User: The target is dTTP/UTP pyrophosphatase from Oscillospiraceae.

Target sequence: MELILASGSPRRRQLLELYIKDFTVCASDFDEKAVQADTPEQLVEALARGKCLAVAGDHPDCLVVGSDTVVEVDGQVLGKPQDAEDAKRMLRALSGRTHAVHTGVCVSGGGRTESFVDSCKVRFFPLDEEEIERYTATAEPYDKAGAYAIQGRAALWLDRLEGDYYTIMGLPISRTARLIASFLAEKGGKR

Starting nanobody sequence: QVQLQESGGGLVQAGGSLRLSCAASGTDISLDSMGWYRQAPGKEREFVATIDYDGDTVYADSVKGRFTISRDNAKNTVYLQMNSLKPEDTAVYYCAVYPQIILLGEIQREYWGQGTQVTVSS

This is the structural model for those sequences.
């Protein structure tokens, strides 16, 4: 059974490669904006399932892994910033507070579909306006949920993490690998 | 070594158009986020536009509807089409890349080109 990563994210590809190197990347045109959910956790799981199942529908004999990541503060989801002012707004909302990063994962194959959500709490030191201005003048915020990358310059703001660091990067690889392994063991597949 | 070279700047009358190009080497831009930034004399560098590996784009409010970022993965080149130019668009324009594939545990960093001057006369 061939493995497909239903995500164009280079970070998710890099993380999955820690476990299995032989897989295909296949992003879908799944309409993420049509998804509705009552909580950030439900939203991110629904998005992960949607991405996964859209690709699985085109590849019925494959094992498909989908994932999605959101940043949340006070129950509100922060997506990718729409412009520099939106990035500043998001960073002000995160400044000096604990927020959550939620990553949903879905695996589908052989008529079986399973998903989960992993969450990490992230606490930032207070950010002053000069730091926010300098940061939003870089390339870092604009392709990231919540307008920051924990591996980048925003590492200087980190006070504390509680949970799986790789959930922040976009794939909780230890739990994901175990879920994939359970599908492969059921089918007798090879890695 | 990641290297970026901008071109396509110049002098243009208000209302005119220019197309900037940024040729990259030492990285595969199909896997990266690429962006355009500008710096007017006496001002801080500011964000203009980005395009990520999925082709999703983000624009500064001041350029929405007038500027379009795009890329040609086969040429490893990113473009900025600038239409309806205004005198306030006068600046040095910089290309930047933010590599998405880095070693785990490393700090992610960006690389910058040398810049190309755009001057919009009224």
């Amino acid at each position: 059974m061939e493995l497909i990563l239903a995500s164009g994210s280079p970070r998710r590809r890099q993380l999955l490669e820690l476990y299995i190197k032989d897989f295909t990347v296949c992003a879908s045109d799944f309409d993420e904006k049509a998804v509705q959910a009552d909580t950030p956790e439900q939203l991110v799981e629904a998005l992960a399932r949607g991405k996964c199942l859209a690709v699985a529908g085109d590849h019925p004999d494959c094992l498909v892994v989908g994932s999605d990541t959101v940043v949340e503060v006070d129950g509100q989801v922060l997506g990718k910033p729409q412009d520099a002012e939106d990035a500043k707004r998001m960073l002000r909302a995160l400044s000096g507070r604990t927020h959550a990063v939620h990553t949903g994962v879905c695996v589908s194959g052989g008529g079986r579909t399973e998903s989960f959500v992993d969450s990490c709490k992230v606490r930032f030191f207070p950010l002053d306006e000069e730091e926010i201005e300098r940061y939003t003048a870089t390339a870092e915020p604009y392709d990231k949920a919540g307008a920051y990358a924990i591996q980048g310059r925003a590492a200087l703001w980190l006070d504390r993490l509680e949970g799986d660091y790789y959930t922040i990067m976009g794939l909780p690889i230890s739990r994901t690998a175990r879920l994939i392994a359970s599908f492969l063991a059921e089918k007798g597949g090879k890695r | 070594q990641v290297q970026l070279q901008e071109s396509g700047g110049g002098l243009v009358q208000a209302g005119g158009s220019l197309r900037l190009s940024c040729a990259a080497s030492g990285t595969d831009i199909s896997l990266d986020s690429m962006g355009w930034y500008r710096q007017a004399p006496g001002k801080e560098r500011e964000f203009v536009a980005t395009i990520d590996y999925d082709g999703d784009t983000v624009y500064a409010d001041s350029v929405k509807g007038r500027f379009t970022i795009s890329r040609d993965n086969a040429k490893n080149t990113v473009y900025l089409q600038m239409n309806s130019l205004k005198p306030e668009d006068t600046a040095v324009y910089y290309c930047a890349v933010y590599p998405q594939i880095i070693l785990l545990g490393e700090i992610q960093r960006e690389y910058w080109g040398q810049g190309t001057q755009v001057t919009v006369s009224s």

Model: All structures and effects on binding here come from a prediction model, so they are presumably reasonable guesses, but none is measured.

User: Numbering each chain sequentially, what do the nanobody replacements L31D, V58R and E110D do?

Model: Together they are predicted to boost binding, and this design becomes the running best. In CDR1, L31 only grazes the target, whereas D31 rests on target P10 and forms a salt bridge with R13. In CDR2, R58 keeps valine's contact with target Q82, reaches K80 and hydrogen-bonds to the P81 backbone. In CDR3, D110 retains the salt bridge to target R153 and adds a hydrogen bond to the A139 backbone. Any of these new polar contacts could contribute.

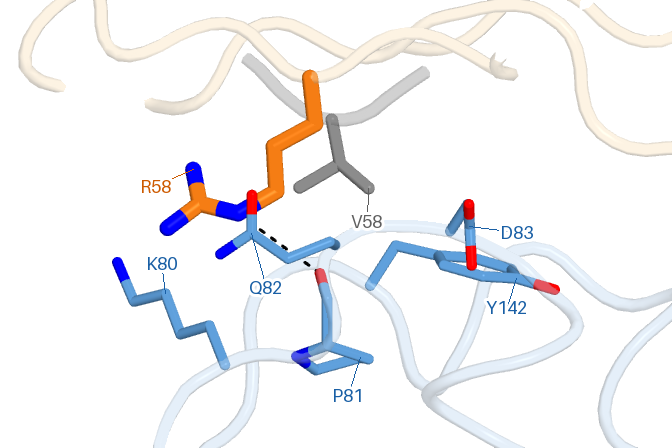
V58R is shown near target K80, P81 and Q82, with the old side chain gray, the new one orange and target residues blue. Here and below, any dashes link polar atoms that lie close in one sampled model; the discussion ignores those that don't recur across predictions.

User: What about D31R, Q100D and D110K?

Model: This design is far less likely to bind, by the model, which cannot place it reliably. In the running best, binder D31 and D110 pair with target R13 and R153, so positive charges there plausibly turn attraction into repulsion. Q100D also shortens a CDR3 side chain that hydrogen-bonds to target R11 and D143.

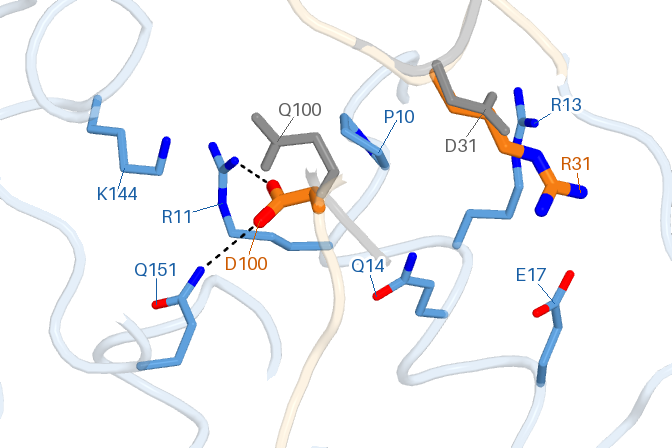
Q100D and D31R are shown with target P10, R11, R13 and K144.

User: How do S33R, Y59M and I102V fare?

Model: They are predicted to be very damaging, and no dependable complex emerges. Binder S33, in CDR1, hydrogen-bonds to target D143, while Y59 and I102 hardly reach the target. Arginine might seem a good partner for D143, but it may be too bulky here, and target R11 and K144 lie nearby. The other replacements could share the blame.

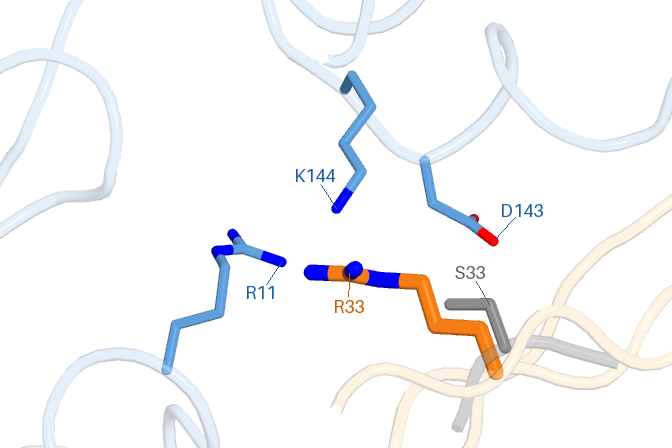
S33R is shown beside target R11, D143 and K144.

User: And Y98F with I101P, both in CDR3?

Model: The pair comes out far behind in the prediction, with its placement uncertain. Phenylalanine lacks the hydroxyl with which binder Y98 can hydrogen-bond to target E140. Proline replaces an isoleucine lying against target Q14 and restricts the loop's backbone. Their effects cannot be separated.

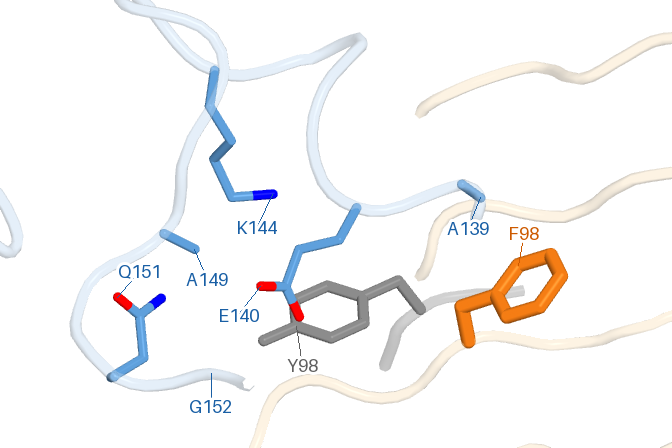
Y98F is shown near target E140, K144 and A149.

User: Suppose Y98F comes with Q100A instead?

Model: That is also predicted to diminish binding sharply, leaving no reliable structure. Alanine cannot make the side-chain hydrogen bonds available to binder Q100 near target R11 and D143. Y98F is common to this design and the previous one, which makes it suspect, but neither tests it alone.

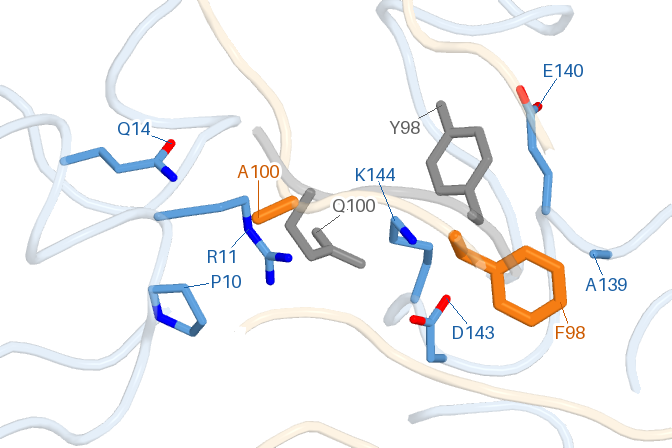
Y98F and Q100A are shown with target P10, R11, E140 and D143.

User: What happens with S33T and Q100E?

Model: They are predicted to be advantageous and are carried into the running best. Binder T33 keeps serine's hydrogen bond to target D143. E100 still lies against target P10 and trades glutamine's hydrogen bonds for a salt bridge with K144, which may outweigh having the negative D143 close by. Meanwhile, binder Y98 switches its hydrogen bond from target E140 to the G152 backbone.

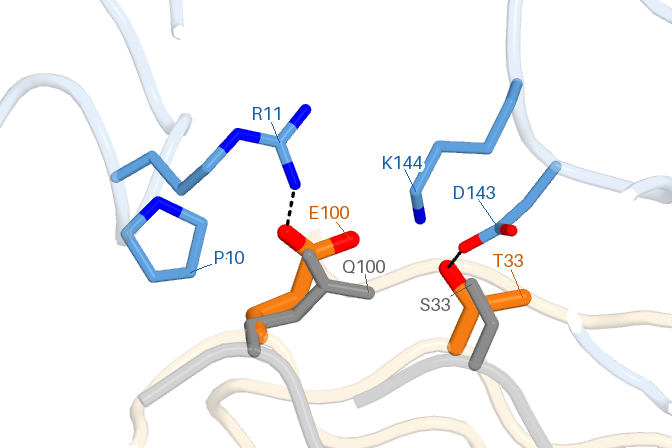
Q100E and S33T are shown with target P10, R11, D143 and K144.

User: What do Y59E and Y98E do?

Model: The model finds this design much less likely to bind and settles on no trustworthy arrangement. Binder Y59, in CDR2, only brushes target Q82, but Y98 lies against E140, K144 and A149. Removing that ring and placing an acid beside target E140 could be costly, though this pair cannot establish the cause.

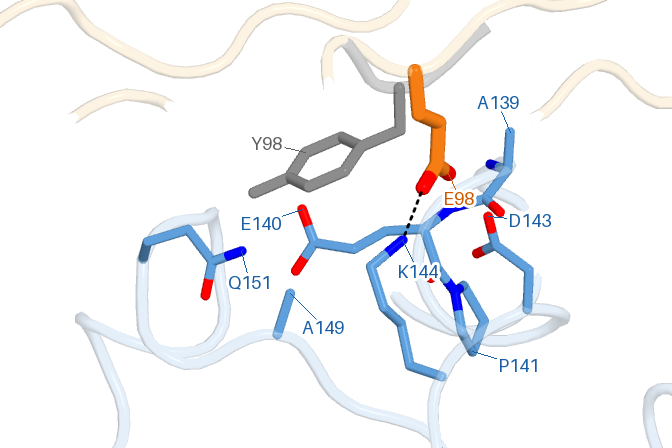
Y98E is shown near target E140, K144 and A149.

User: How about Y98E with I102P and L104P?

Model: This combination comes out ahead in the prediction and becomes the running best. Direct contacts explain little: binder E98 sits against the like-charged target E140, and neither proline touches the target consistently. Binder Q108 does gain contact with target G152. Perhaps the prolines stiffen CDR3 in a useful shape. Evidently Y98 is dispensable in this setting.

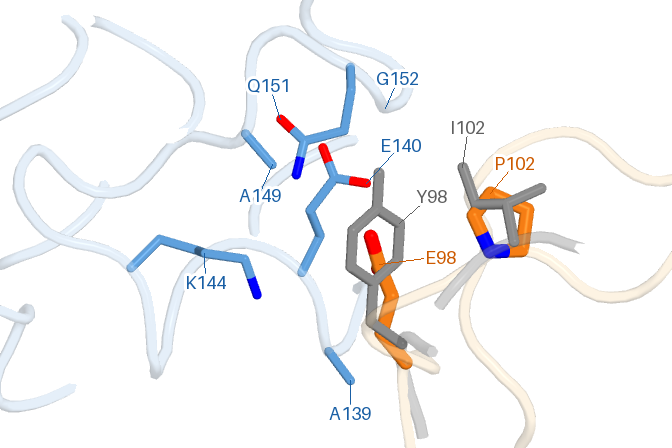
Y98E and I102P are shown with target E140, A149 and G152.

User: What follows from R58V and E98R?

Model: They are predicted to diminish binding greatly, and the nanobody shifts on the target. Binder R58 lies along target K80 and hydrogen-bonds to the backbones of P81 and Y142, while valine merely touches Y142. R98 contacts target E140 without forming the salt bridge their charges suggest. Losing arginine's hold at position 58 is a plausible cause, though not an isolated one.

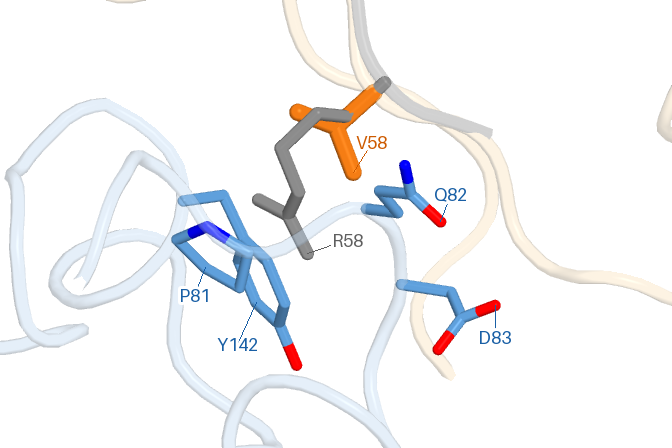
R58V is shown near target P81, Q82 and Y142, with the two designs overlaid.

User: And D54N alone?

Model: It is predicted to be severely damaging, with no convincing placement. Binder D54, in CDR2, only skims target G8, so its contacts do not explain this. Asparagine is similar in size but neutral, suggesting that the carboxylate matters, perhaps for loop shape or longer-range attraction.

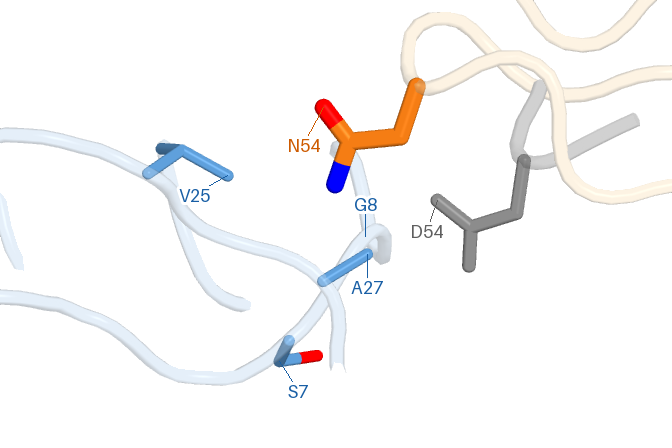
D54N is shown near target S7, G8 and A27.

User: What about Y59E with I107P?

Model: The design is more likely to bind, by the model, and both replacements join the running best. Neither new residue makes lasting contact with the target. Binder I101 gains contact with target R11, while D31 loses contact with P10. Another CDR3 proline may help indirectly. Y59E and Y98E now coexist, so their earlier poor showing appears to depend on the surrounding sequence.

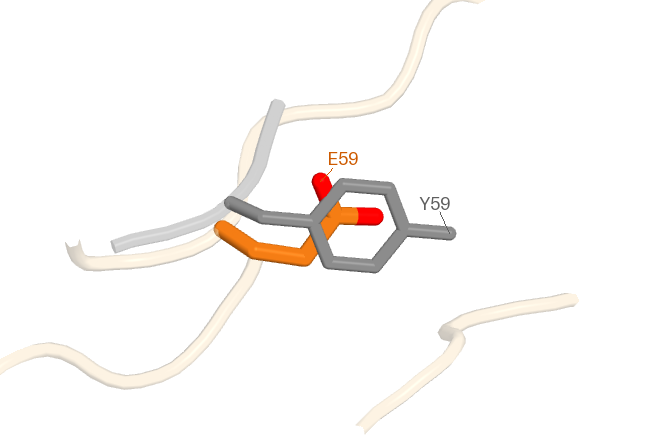
Y59E is shown, with no target residue close enough to draw.

User: How do D54S and R58W compare?

Model: They come out far behind in the prediction, and the nanobody sits differently. Binder W58 rests on target Y142 and D143 but lacks arginine's hydrogen bonds to the target backbone. S54 loses the faint contacts with target G8 and A27, along with the charge that D54N also removes. Both could hurt.

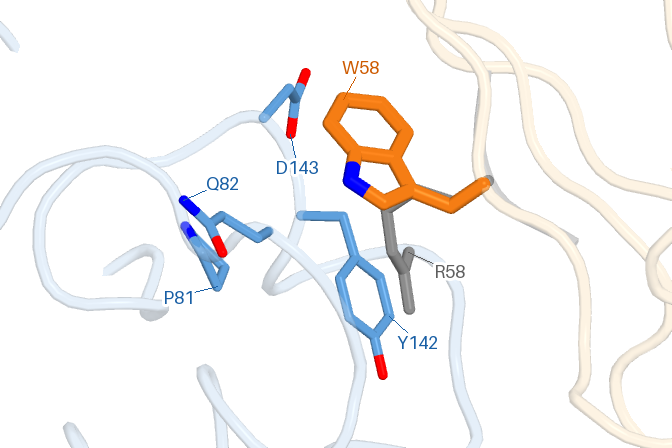
R58W is shown near target P81, Y142 and D143, with the two designs overlaid.

User: What if D54S accompanies E100W and D110I?

Model: That is predicted to diminish binding steeply, and the model cannot position the nanobody with confidence. In the running best, binder E100 forms salt bridges with target R11 and K144, and D110 hydrogen-bonds to the A139 backbone. Hydrophobic side chains seem poor substitutes at these polar spots, although losing binder D54 might be enough by itself.

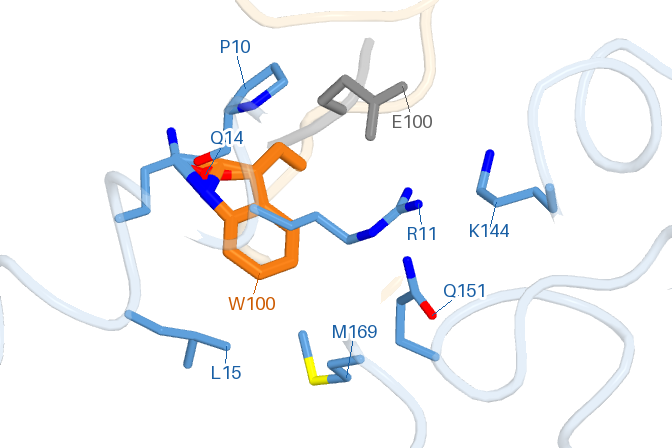
E100W is shown among target P10, R11 and K144.

User: And D52W, R58P and A96L?

Model: This design is far less likely to bind, by the model, and yields no credible complex. Binder D52 lies at the edge of target K80, and A96 just reaches A139, so larger residues may crowd both places. Proline cannot reproduce binder R58's hydrogen bonds and may distort its strand.

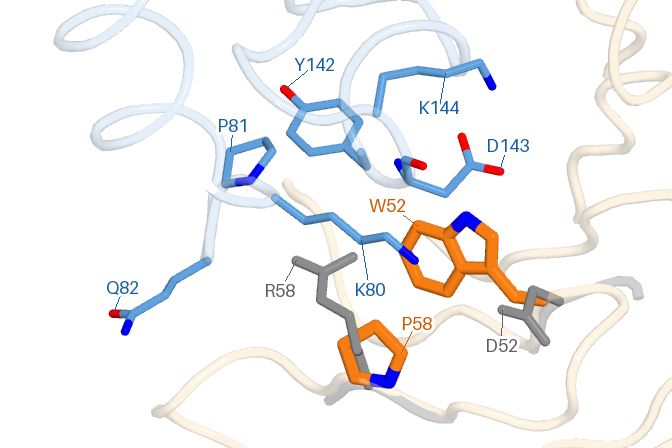
R58P and D52W are shown near target K80, P81 and Y142, with the two designs overlaid.

User: What does T33S do?

Model: Restoring serine is predicted to be advantageous, and it enters the running best. Both residues touch and hydrogen-bond to target D143, so the contacts offer no clear reason, though serine may fit more easily. This hints that Q100E drove the earlier gain when paired with S33T, but the surrounding sequence has since changed.

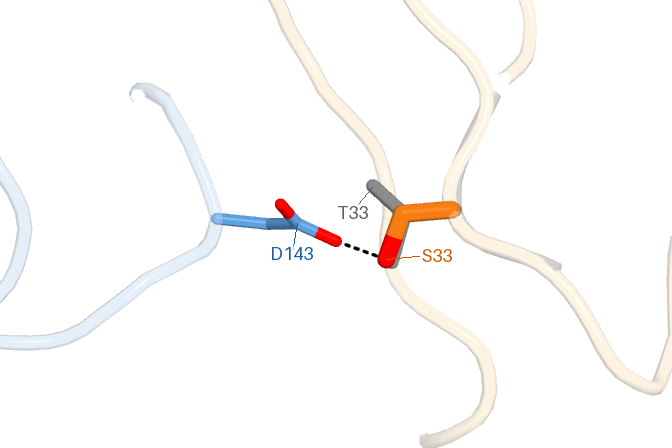
T33S is shown beside target D143.

User: Which design is best overall, and what does this target want?

Model: The design just described is best. It comes out far ahead of the start in the prediction, with a confidently modelled interface, and carries L31D, V58R, Y59E, Y98E, Q100E, I102P, L104P, I107P and E110D.

Final sequence: QVQLQESGGGLVQAGGSLRLSCAASGTDISDDSMGWYRQAPGKEREFVATIDYDGDTREADSVKGRFTISRDNAKNTVYLQMNSLKPEDTAVYYCAVEPEIPLPGEPQRDYWGQGTQVTVSS

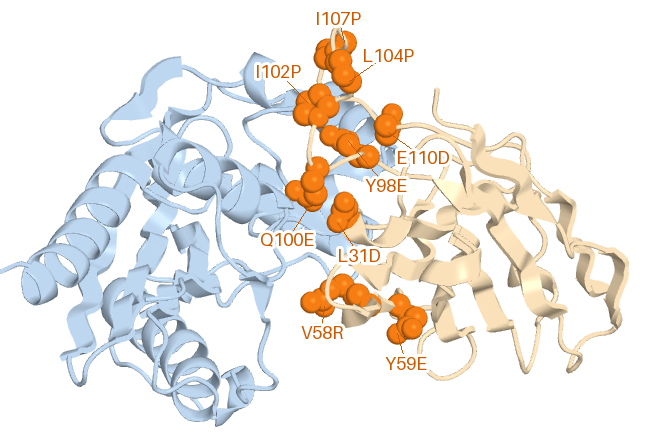
The final complex is shown with the target pale blue, the binder pale orange and side chains that differ from the start as orange spheres.

The predictions favor acidic binder residues facing the target's positive charges: D31 at R13, D52 at K80 and E100 at K144. They also favor a small hydroxyl side chain at binder position 33 for target D143, arginine at 58 alongside target K80, and aspartate at 110 for the target's A139 backbone.

Aromatic and hydrophobic residues supply much of the remaining modelled interface. Binder Y53 covers target G8 to P10, and I101 meets P10, R11 and Q14. Framework Y37, F47 and W112 lie across the patch formed by target T138, A139 and Y142, though these aromatics are never varied.

Away from direct contacts, the predictions favor keeping binder D54 and including prolines at 102, 104 and 107, possibly for loop shape. They disfavor designs with positive charges at binder positions 31 and 110, bulk at 33, 52 or 100, or the loss of R58. Only D54N and T33S are tested singly, so the other preferences are inferences from combined replacements and modelled contacts.